# Predicted effects of binder edits at the interface with Non-histone chromosomal protein 6

The target is Non-histone chromosomal protein 6 from Fungi, and the binder is a nanobody. Residues are numbered sequentially along each chain as shown.

Target sequence: MPKEESAPRARRTRAPTKGRKKDPNAPKRPMTAYMYYANEKREPTKTEFPDLGFGDVHKKIGERWKALSADDKKPYEEKAAADKKRYEDAKAAYKAEA

Starting binder sequence: EVQLVESGGGLVEAGGSLRLSCVASGLDFDEYSMAWFRQVPGQEREFVSHIDVEDGSTYYADSVKGRFTISRDNAKNAMYLQMNELKPDDTAVYYCAATELYNIIPILESFYLFWGQGTQVTVSS

In silico complex, binder last:
């Protein structure tokens, strides 16, 4: 089916308007501590277990995260806190421009 | 107050189909990745499927891959699970769950912040 008219209006039930998902000025979502950990561990874990499928790699990373001590999680939590501040500042600036 | 409300459960014969729905309120739905878990009494919750908030990618546990389909409709604040070719082993309470994590697949239940009350699915042989 051909696409209908141009993108729906922005207020249209907060539909994930296609342009909204691609608004270059919208702030990027904040990363959590686990996301920093998972991004760091993805390639090493694939190398360590080359026969694991995509989902099993993610499961292994998640299990290892849960087994980390609070001290070992702390560097990732610090990164997440800094990114949350970045996001909140950017979001305030973005709303002021609107 | 955040609420996730599942519906669509019931009794179905093996080989049949059901479609579960999860409707969210009290949260900004398009900021959350969503998942389905299921639980048999006396067991821990088992991951079933996940749909990512950022790119809409989907992931399925091996036991349901090819039979179940997760989808979401942000305009309706809703997530769905189409369950085909149901087996007695699919009998469980099904829960929807929400997480802020994106571009990753959080398999463990501890990664999910909000949970629904559950809907019973019973598959008879």
């Amino acid at each position: 089916m051909p696409k209908e008219e141009s993108a729906p209006r922005a207020r249209r039930t907060r539909a994930p308007t296609k342009g909204r998902k691609k608004d270059p000025n919208a702030p990027k979502r904040p990363m959590t501590a686990y996301m920093y950990y998972a991004n760091e561990k993805r390639e090493p874990t694939k190398t360590e277990f080359p026969d694991l499928g995509f989902g099993d790699v993610h499961k292994k990373i998640g299990e290892r995260w849960k087994a980390l001590s609070a001290d070992d999680k702390k560097p990732y939590e610090e990164k997440a806190a800094a990114d949350k501040k970045r996001y909140e500042d950017a979001k305030a600036a973005y709303k002021a421009e609107a | 107050e955040v609420q996730l409300v599942e519906s669509g459960g019931g009794l179905v014969e093996a080989g049949g189909s059901l479609r579960l729905s999860c409707v969210a309120s009290g949260l900004d739905f398009d900021e959350y990745s969503m998942a389905w878990f299921r639980q048999v009494p006396g067991q821990e919750r088992e991951f079933v499927s996940h749909i990512d908030v950022e790119d809409g990618s989907t992931y399925y546990a091996d036991s349901v891959k090819g039979r179940f389909t997760i989808s979401r409709d942000n305009a309706k604040n809703a997530m769905y699970l189409q369950m085909n070719e149901l087996k007695p082993d699919d009998t469980a309470v099904y829960y929807c769950a929400a997480t802020e994590l994106y571009n990753i697949i959080p398999i463990l239940e501890s990664f999910y912040l909000f949970w629904g009350q559950g809907t019973q699915v019973t598959v008879s042989s």

Every structure and every outcome below is computed, and none has been tested in the laboratory.

## L to A at position 108

The first variant carries one edit, L to A at position 108 in CDR3 of the binder, and the calculation disfavors it. The starting design remains the running best. There, binder L108 lies against G62, E63 and K66 on a helix of the target. With alanine, the model settles on no reliable placement, so no new contacts can be read. The likely reason is size: alanine keeps the nonpolar character but offers much less surface to cover these target residues.

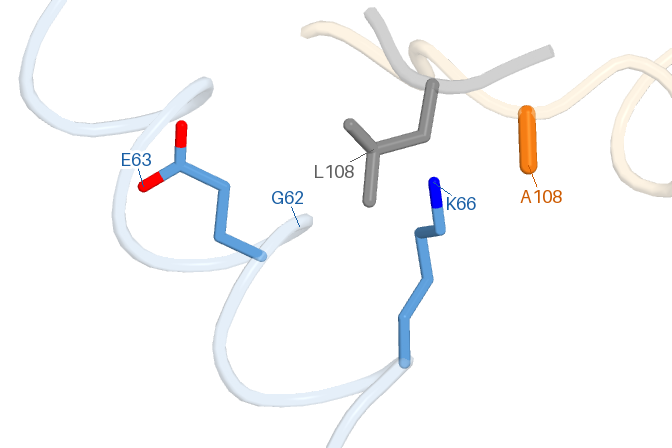
Close-up of L108A near target residues G62, E63 and K66, with the old side chain in gray, the new one in orange and the target's residues in blue. In every panel, a dashed line is a polar contact in that particular model; the description keeps to bonds found in a majority of the models.

## D to R at position 30 and S to K at position 110

This variant pairs D to R at position 30 in CDR1 with S to K at position 110 in CDR3. It is predicted to diminish binding by a large margin, and the running best is unchanged. Before the edits, binder D30 forms a salt bridge with target R20, and its backbone hydrogen-bonds to target R29. Binder S110 hydrogen-bonds to target K66. The variant has no dependable pose. Both edits bring positive charge toward basic target residues, so repulsion is a plausible cause, but the pair does not show which edit costs more.

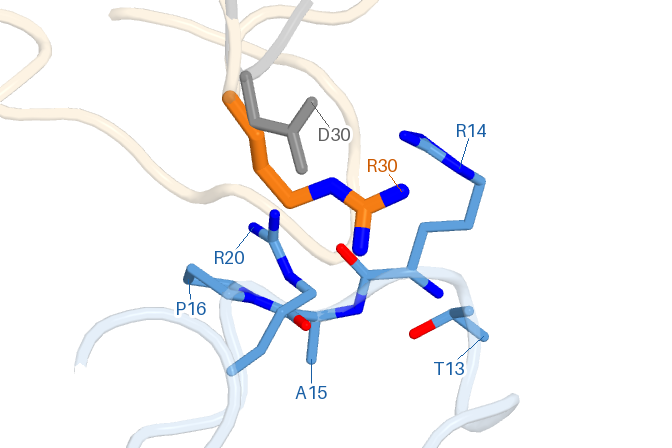
Close-up of D30R, laid onto the earlier design's pose, near target residues T13, R14, A15, P16 and R20.

## Y to F at position 59 and Y to S at position 102

Here Y becomes F at position 59 in CDR2, and Y becomes S at position 102 in CDR3. The modelled interface deteriorates, and the running best stays in place. Binder Y59 originally rests on target G55. Binder Y102 does more: its side chain hydrogen-bonds to the backbone of target R29 and also covers R29 and M35. The new arrangement is too uncertain to interpret. Serine keeps a hydroxyl but loses the aromatic ring, which may leave R29 and M35 poorly covered. The share owed to phenylalanine at position 59 cannot be separated.

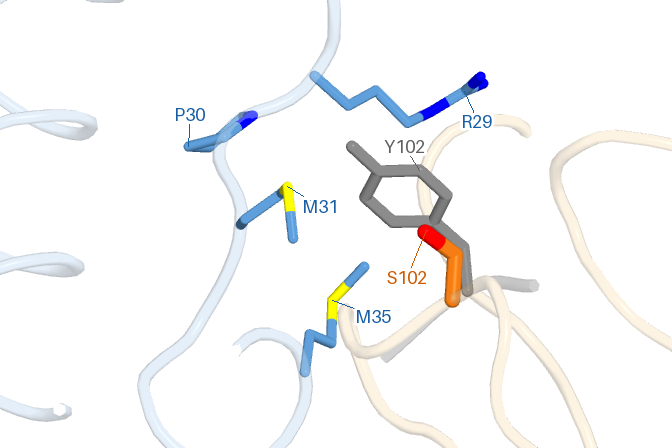
Close-up of Y102S, laid onto the earlier design's pose, near target residues R29, P30, M31 and M35.

## E to D at position 54 and E to N at position 100

This variant combines E to D at position 54 in CDR2 with E to N at position 100 in CDR3. It is favored by the calculation and becomes the running best, so both edits are carried forward. Binder E54 has a salt bridge with target R29; D54 has salt bridges with both K22 and R29, in a binder that has shifted on the target. Position 100 makes only marginal contact with target T32 before and after. The added charge pairing may help, although the two edits are never tested apart and the gain belongs to the pair.

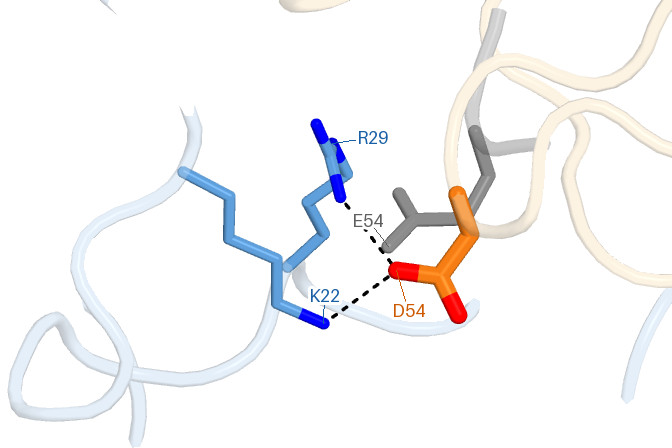
Close-up of E54D with target residues K22 and R29.

## L to K at position 108

Position 108 is edited again, this time from L to K. The variant is predicted to be far worse than the running best, which is kept. In the shifted pose, binder L108 touches target K59, G62 and E63. No trustworthy pose emerges with lysine. The edit replaces a nonpolar side chain with a positive one close to target K59, and that probably outweighs any attraction to the acidic E63. Alanine at this position also lowers the prediction, though by less.

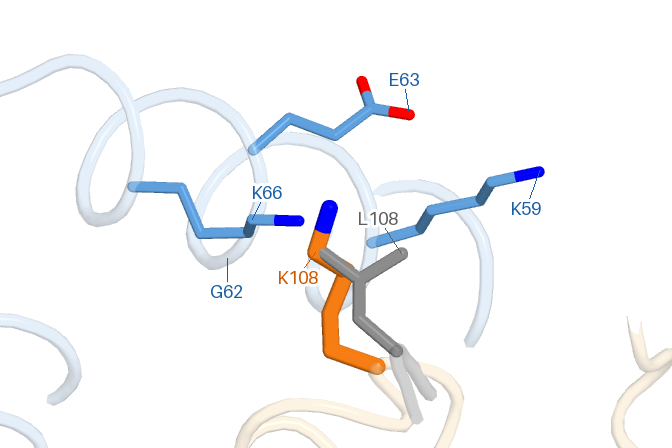
Close-up of L108K, laid onto the earlier design's pose, near target residues K59, G62, E63 and K66.

## I to F at position 104 and I to V at position 107

Two CDR3 isoleucines change together: I to F at position 104 and I to V at position 107. The calculation disfavors the variant, and the running best does not move. Binder I104 sits against target Y34 and M35, while binder I107 covers part of target K59. Neither set of contacts can be traced in the variant, whose placement is unclear. Phenylalanine is bulkier than isoleucine and valine is slightly smaller, so a poorer fit at either site is possible. The pair leaves the source of the loss open.

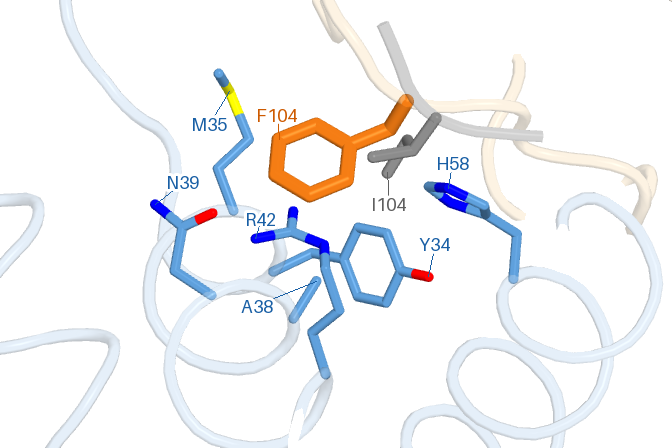
Close-up of I104F near target residues Y34, M35, A38, N39, R42 and H58.

## I to Y at position 107

With I to Y at position 107 as the only edit, the modelled interface deteriorates sharply. The running best keeps its isoleucine, which lies on target K59. The model finds no convincing position for the tyrosine variant. Tyrosine is larger than isoleucine and carries a polar hydroxyl, so this part of the interface may lack room for it. Because the edit stands alone, the predicted loss can be assigned to this position.

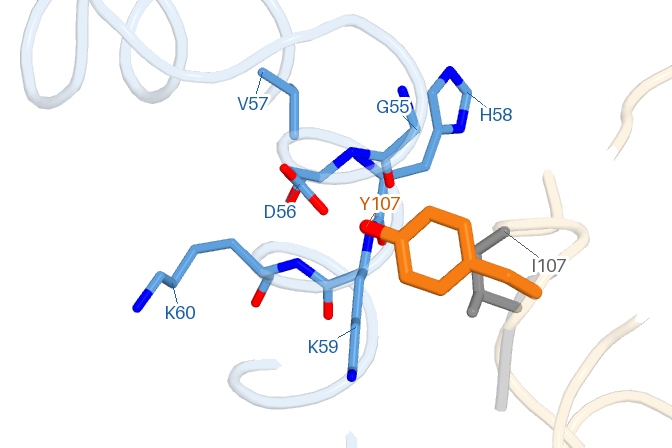
Close-up of I107Y, laid onto the earlier design's pose, near target residues G55, D56, V57, H58, K59 and K60.

## D to Y at position 28 and Y to V at position 102

The edits here are D to Y at position 28 in CDR1 and Y to V at position 102 in CDR3. Predicted binding falls by a large amount, and the running best stands. Binder D28 has no lasting contact with the target at this stage. Binder Y102 holds the backbone of target R29 through a side-chain hydrogen bond and covers R29 and M35. The variant's own contacts remain unresolved. Valine has neither a hydroxyl nor a ring, which makes the loss of Y102 a reasonable suspect, but the edit at position 28 may contribute too.

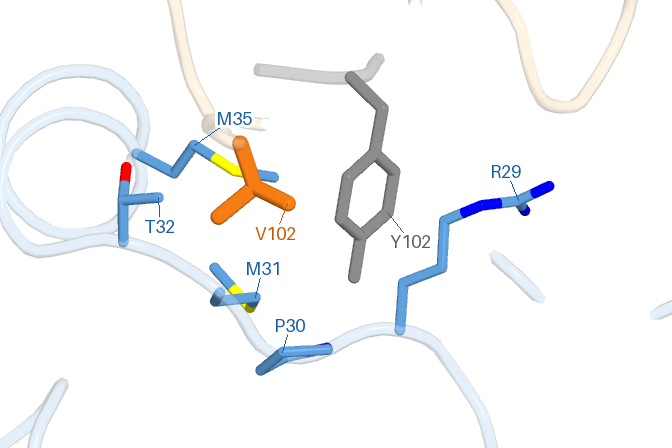
Close-up of Y102V, laid onto the earlier design's pose, near target residues R29, P30, M31, T32 and M35.

## F to L at position 111

This variant has a single edit, F to L at position 111 in CDR3. It is predicted to boost binding, and L111 enters the running best. Binder F111 touches target Y34, G62 and W65, whereas L111 keeps only Y34. The binder also shifts, and binder S110 no longer rests on target K66. By contacts alone this looks like a loss, so they do not explain the improvement. What can be said is that the aromatic ring is not needed here in the model.

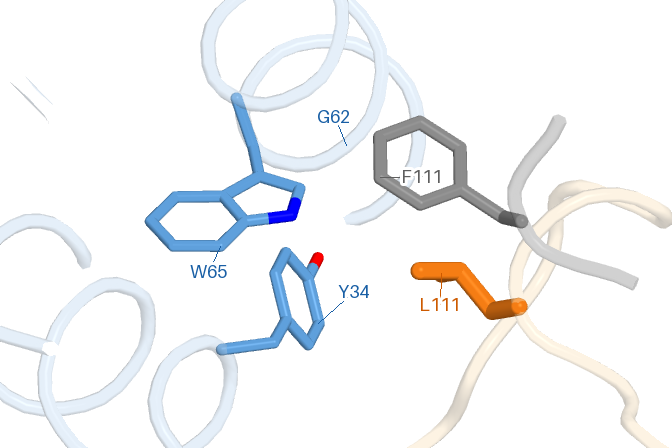
Close-up of F111L with target residues Y34, G62 and W65.

## L to F at position 101

L to F at position 101, also in CDR3, is disfavored by a wide margin. The running best retains leucine. Both side chains touch the same three target residues, T32, Y34 and M35, although the pose moves. The list of contacts therefore gives no account of the drop. Phenylalanine's larger, flatter side chain may fit less well, but this remains a tentative reading.

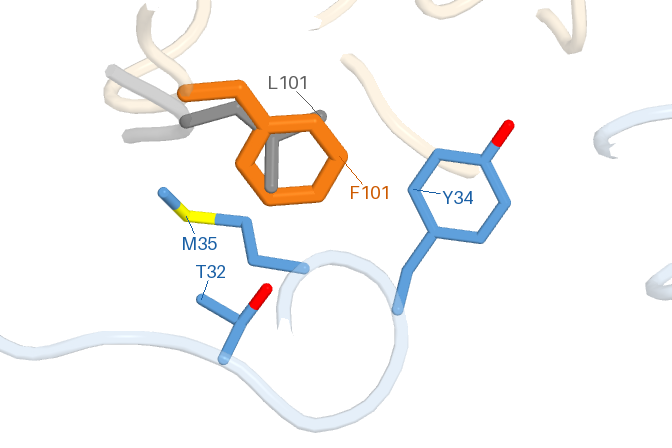
Close-up of L101F with target residues T32, Y34 and M35.

## I to A at position 107

Position 107 returns with I to A, again as a lone edit. The prediction is far worse, and I107 stays in the running best. The isoleucine covers target K59; the alanine variant yields no pose firm enough to show what replaces that contact. Alanine is nonpolar but small, so lost coverage is the simplest inference. Since the larger tyrosine also fails here, the model appears sensitive to size in both directions.

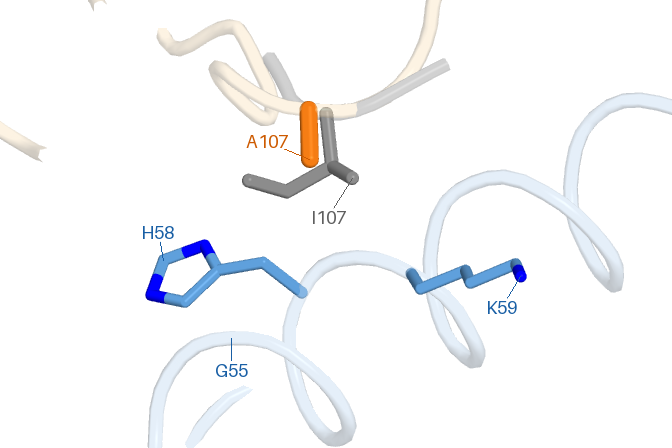
Close-up of I107A, laid onto the earlier design's pose, near target residues G55, H58 and K59.

## D to W at position 54 and T to L at position 58

Both edits lie in CDR2: D to W at position 54 and T to L at position 58. Together they are predicted to weaken binding greatly, and neither is carried forward. In the running best, binder D54 now pairs with target K28 and R29 through salt bridges, while binder T58 has no stable target contact. The variant's pose is not well determined. Tryptophan has no negative charge to offer the two basic residues, which may account for part of the loss. The effect of leucine at position 58 is not isolated.

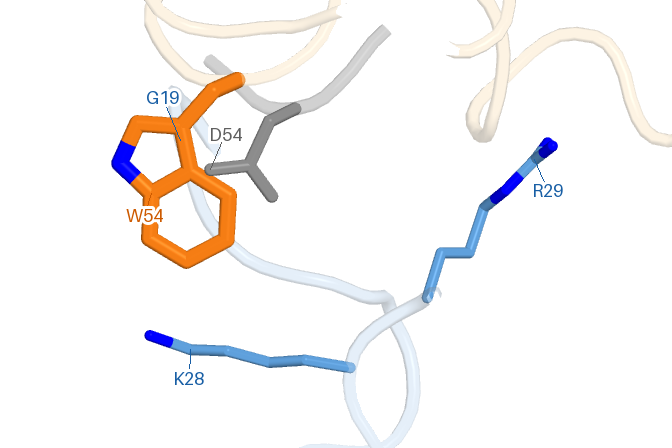
Close-up of D54W near target residues G19, K28 and R29.

## D to S at position 54

D to S at position 54 is tested by itself, and the modelled interface becomes worse. The running best keeps D54. Its salt bridges with target K28 and R29 disappear, leaving serine with only a slight touch on R29 in a shifted pose. Serine is polar but uncharged, so the missing negative charge is a likely cause. This single edit supports a role for D54 in its own right, which the preceding pair could not establish.

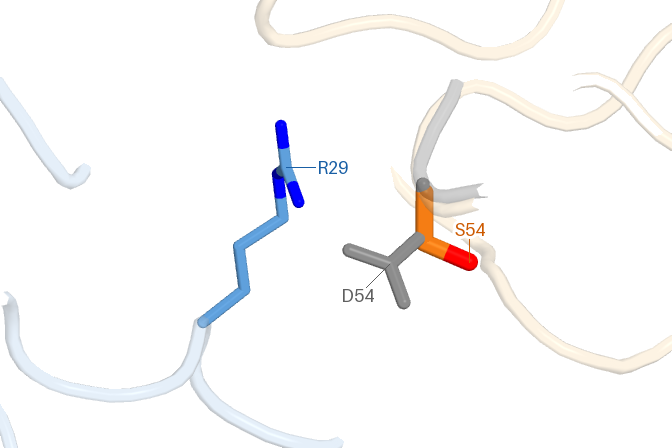
Close-up of D54S near target residue R29, with the old binder laid onto the new pose.

## Y to R at position 59 and Y to M at position 102

The two tyrosines change together, Y to R at position 59 and Y to M at position 102. The calculation strongly disfavors the result, leaving the running best intact. Binder Y59 lies on target F54, and its side chain hydrogen-bonds to the backbone of G55. Binder Y102 covers target K28, R29 and M35, and its side chain hydrogen-bonds to the backbone of R29. The model cannot place the variant with assurance. Arginine is a poor substitute for an aromatic ring beside F54, and methionine lacks the hydroxyl at position 102. Either change could hurt, and the pair does not rank them.

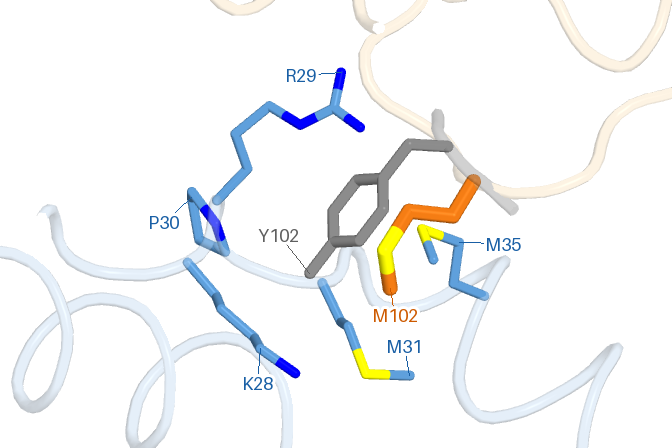
Close-up of Y102M near target residues K28, R29, P30, M31 and M35.

## E to Y at position 31 and Y to W at position 59

This variant joins E to Y at position 31 in CDR1 with Y to W at position 59 in CDR2. Its predicted binding is much poorer, and the running best carries on unchanged. Binder E31 forms a salt bridge with target R29, while Y59 makes the contacts with F54 and G55 described above. The new contacts are indeterminate. Tyrosine removes the negative charge facing R29, and tryptophan keeps an aromatic surface but loses tyrosine's hydroxyl. Both are plausible costs, with no way to divide them.

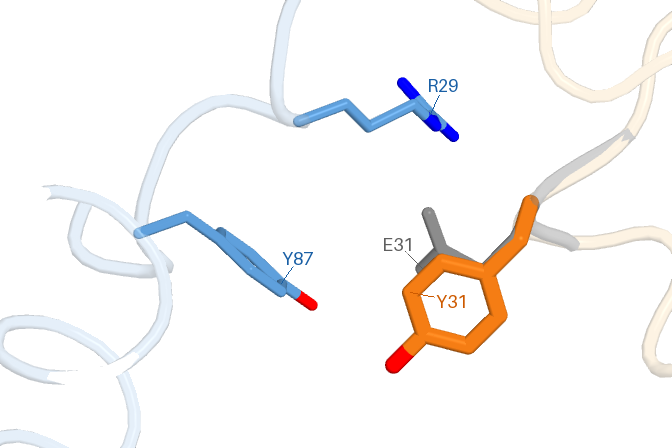
Close-up of E31Y, laid onto the earlier design's pose, near target residues R29 and Y87.

## L to M at position 111

At position 111, L to M is predicted to diminish binding substantially. The running best holds on to leucine. Binder L111 touches target Y34; M111 touches Y34 and also G62, with a shift of the pose. The extra contact does not bring a better prediction, and the contacts offer no explanation for the size of the drop. Methionine's greater flexibility might matter, but nothing here demonstrates it.

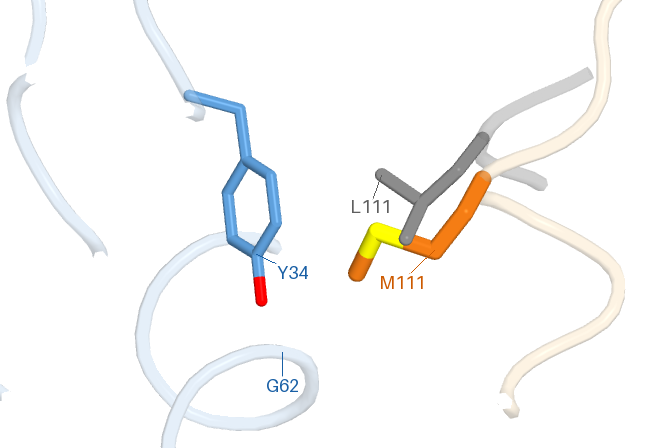
Close-up of L111M with target residues Y34 and G62.

## L to I at position 108

L to I at position 108 makes the modelled interface worse, so leucine remains in the running best. Binder L108 contacts target K59, G62 and E63. Isoleucine keeps G62 and E63 but loses K59 as the binder shifts. The two side chains are equally nonpolar and nearly the same size, so their different branching may be what matters. Along with the alanine and lysine results, this points to a preference for leucine itself.

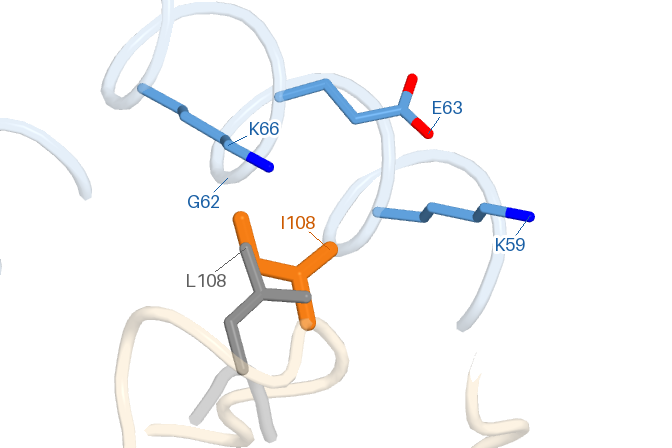
Close-up of L108I with target residues K59, G62, E63 and K66.

## I to L at position 105

The edit is I to L at position 105 in CDR3. It improves the prediction by a large margin and joins the running best. Binder I105 rests on target F54, while L105 covers both F54 and H58. The pose shifts, and other binder residues gain contacts: D28 forms a salt bridge with target K21, D30 lies against K21, and I107 reaches H58. The improvement follows from one edit, but it may come through this wider rearrangement as much as through the leucine's own contacts.

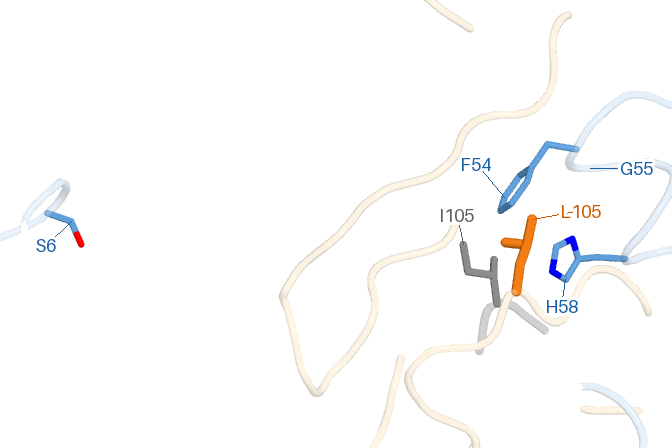
Close-up of I105L with target residues S6, F54, G55 and H58.

## The final design

The best design overall is the one that carries E54D, E100N, F111L and I105L together. It is predicted to be far better than the starting design, and its modelled interface is well defined.

Final binder sequence: EVQLVESGGGLVEAGGSLRLSCVASGLDFDEYSMAWFRQVPGQEREFVSHIDVDDGSTYYADSVKGRFTISRDNAKNAMYLQMNELKPDDTAVYYCAATNLYNILPILESLYLFWGQGTQVTVSS

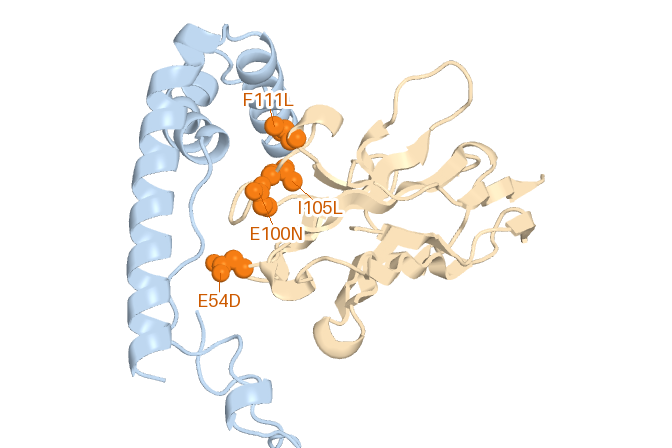
The whole final complex, with the target in pale blue, the binder in pale orange and the side chains that differ from the start shown as orange spheres.

## What this target favors in a binder

The predictions favor a nonpolar CDR3 surface against the target's helices, flanked by acidic residues facing its basic loop residues.

In CDR3, leucine is the best choice tried at position 108, where it meets target K59, G62 and E63; alanine, isoleucine and lysine all do worse. Position 105 favors leucine over isoleucine beside F54 and H58. Position 107 favors isoleucine near H58 and K59, since alanine and tyrosine each fail alone; valine was tried only in a pair. Leucine is also preferred at positions 101 and 111, for reasons the contacts do not reveal. Isoleucine at position 104 suits Y34, M35 and A38, but its one replacement came with a second edit.

Acidic side chains suit the basic side of the site. D54 has the clearest support, because serine alone weakens the prediction. E31 pairs with R29 and D28 with K21, and D30 lies near both, yet the edits at these three positions were always combined with others.

Tyrosine at positions 59 and 102 appears valuable for joining an aromatic surface to a side-chain hydrogen bond. Every variant that replaced either one did worse, but none tested either alone, so this lesson is provisional.

The predictions advise against adding positive charge near K59, K66 or the basic residues around R29, and against trimming or enlarging nonpolar side chains that already fit. They also caution against counting contacts as a guide: F111L improves the prediction with fewer contacts, and L111M worsens it with one more.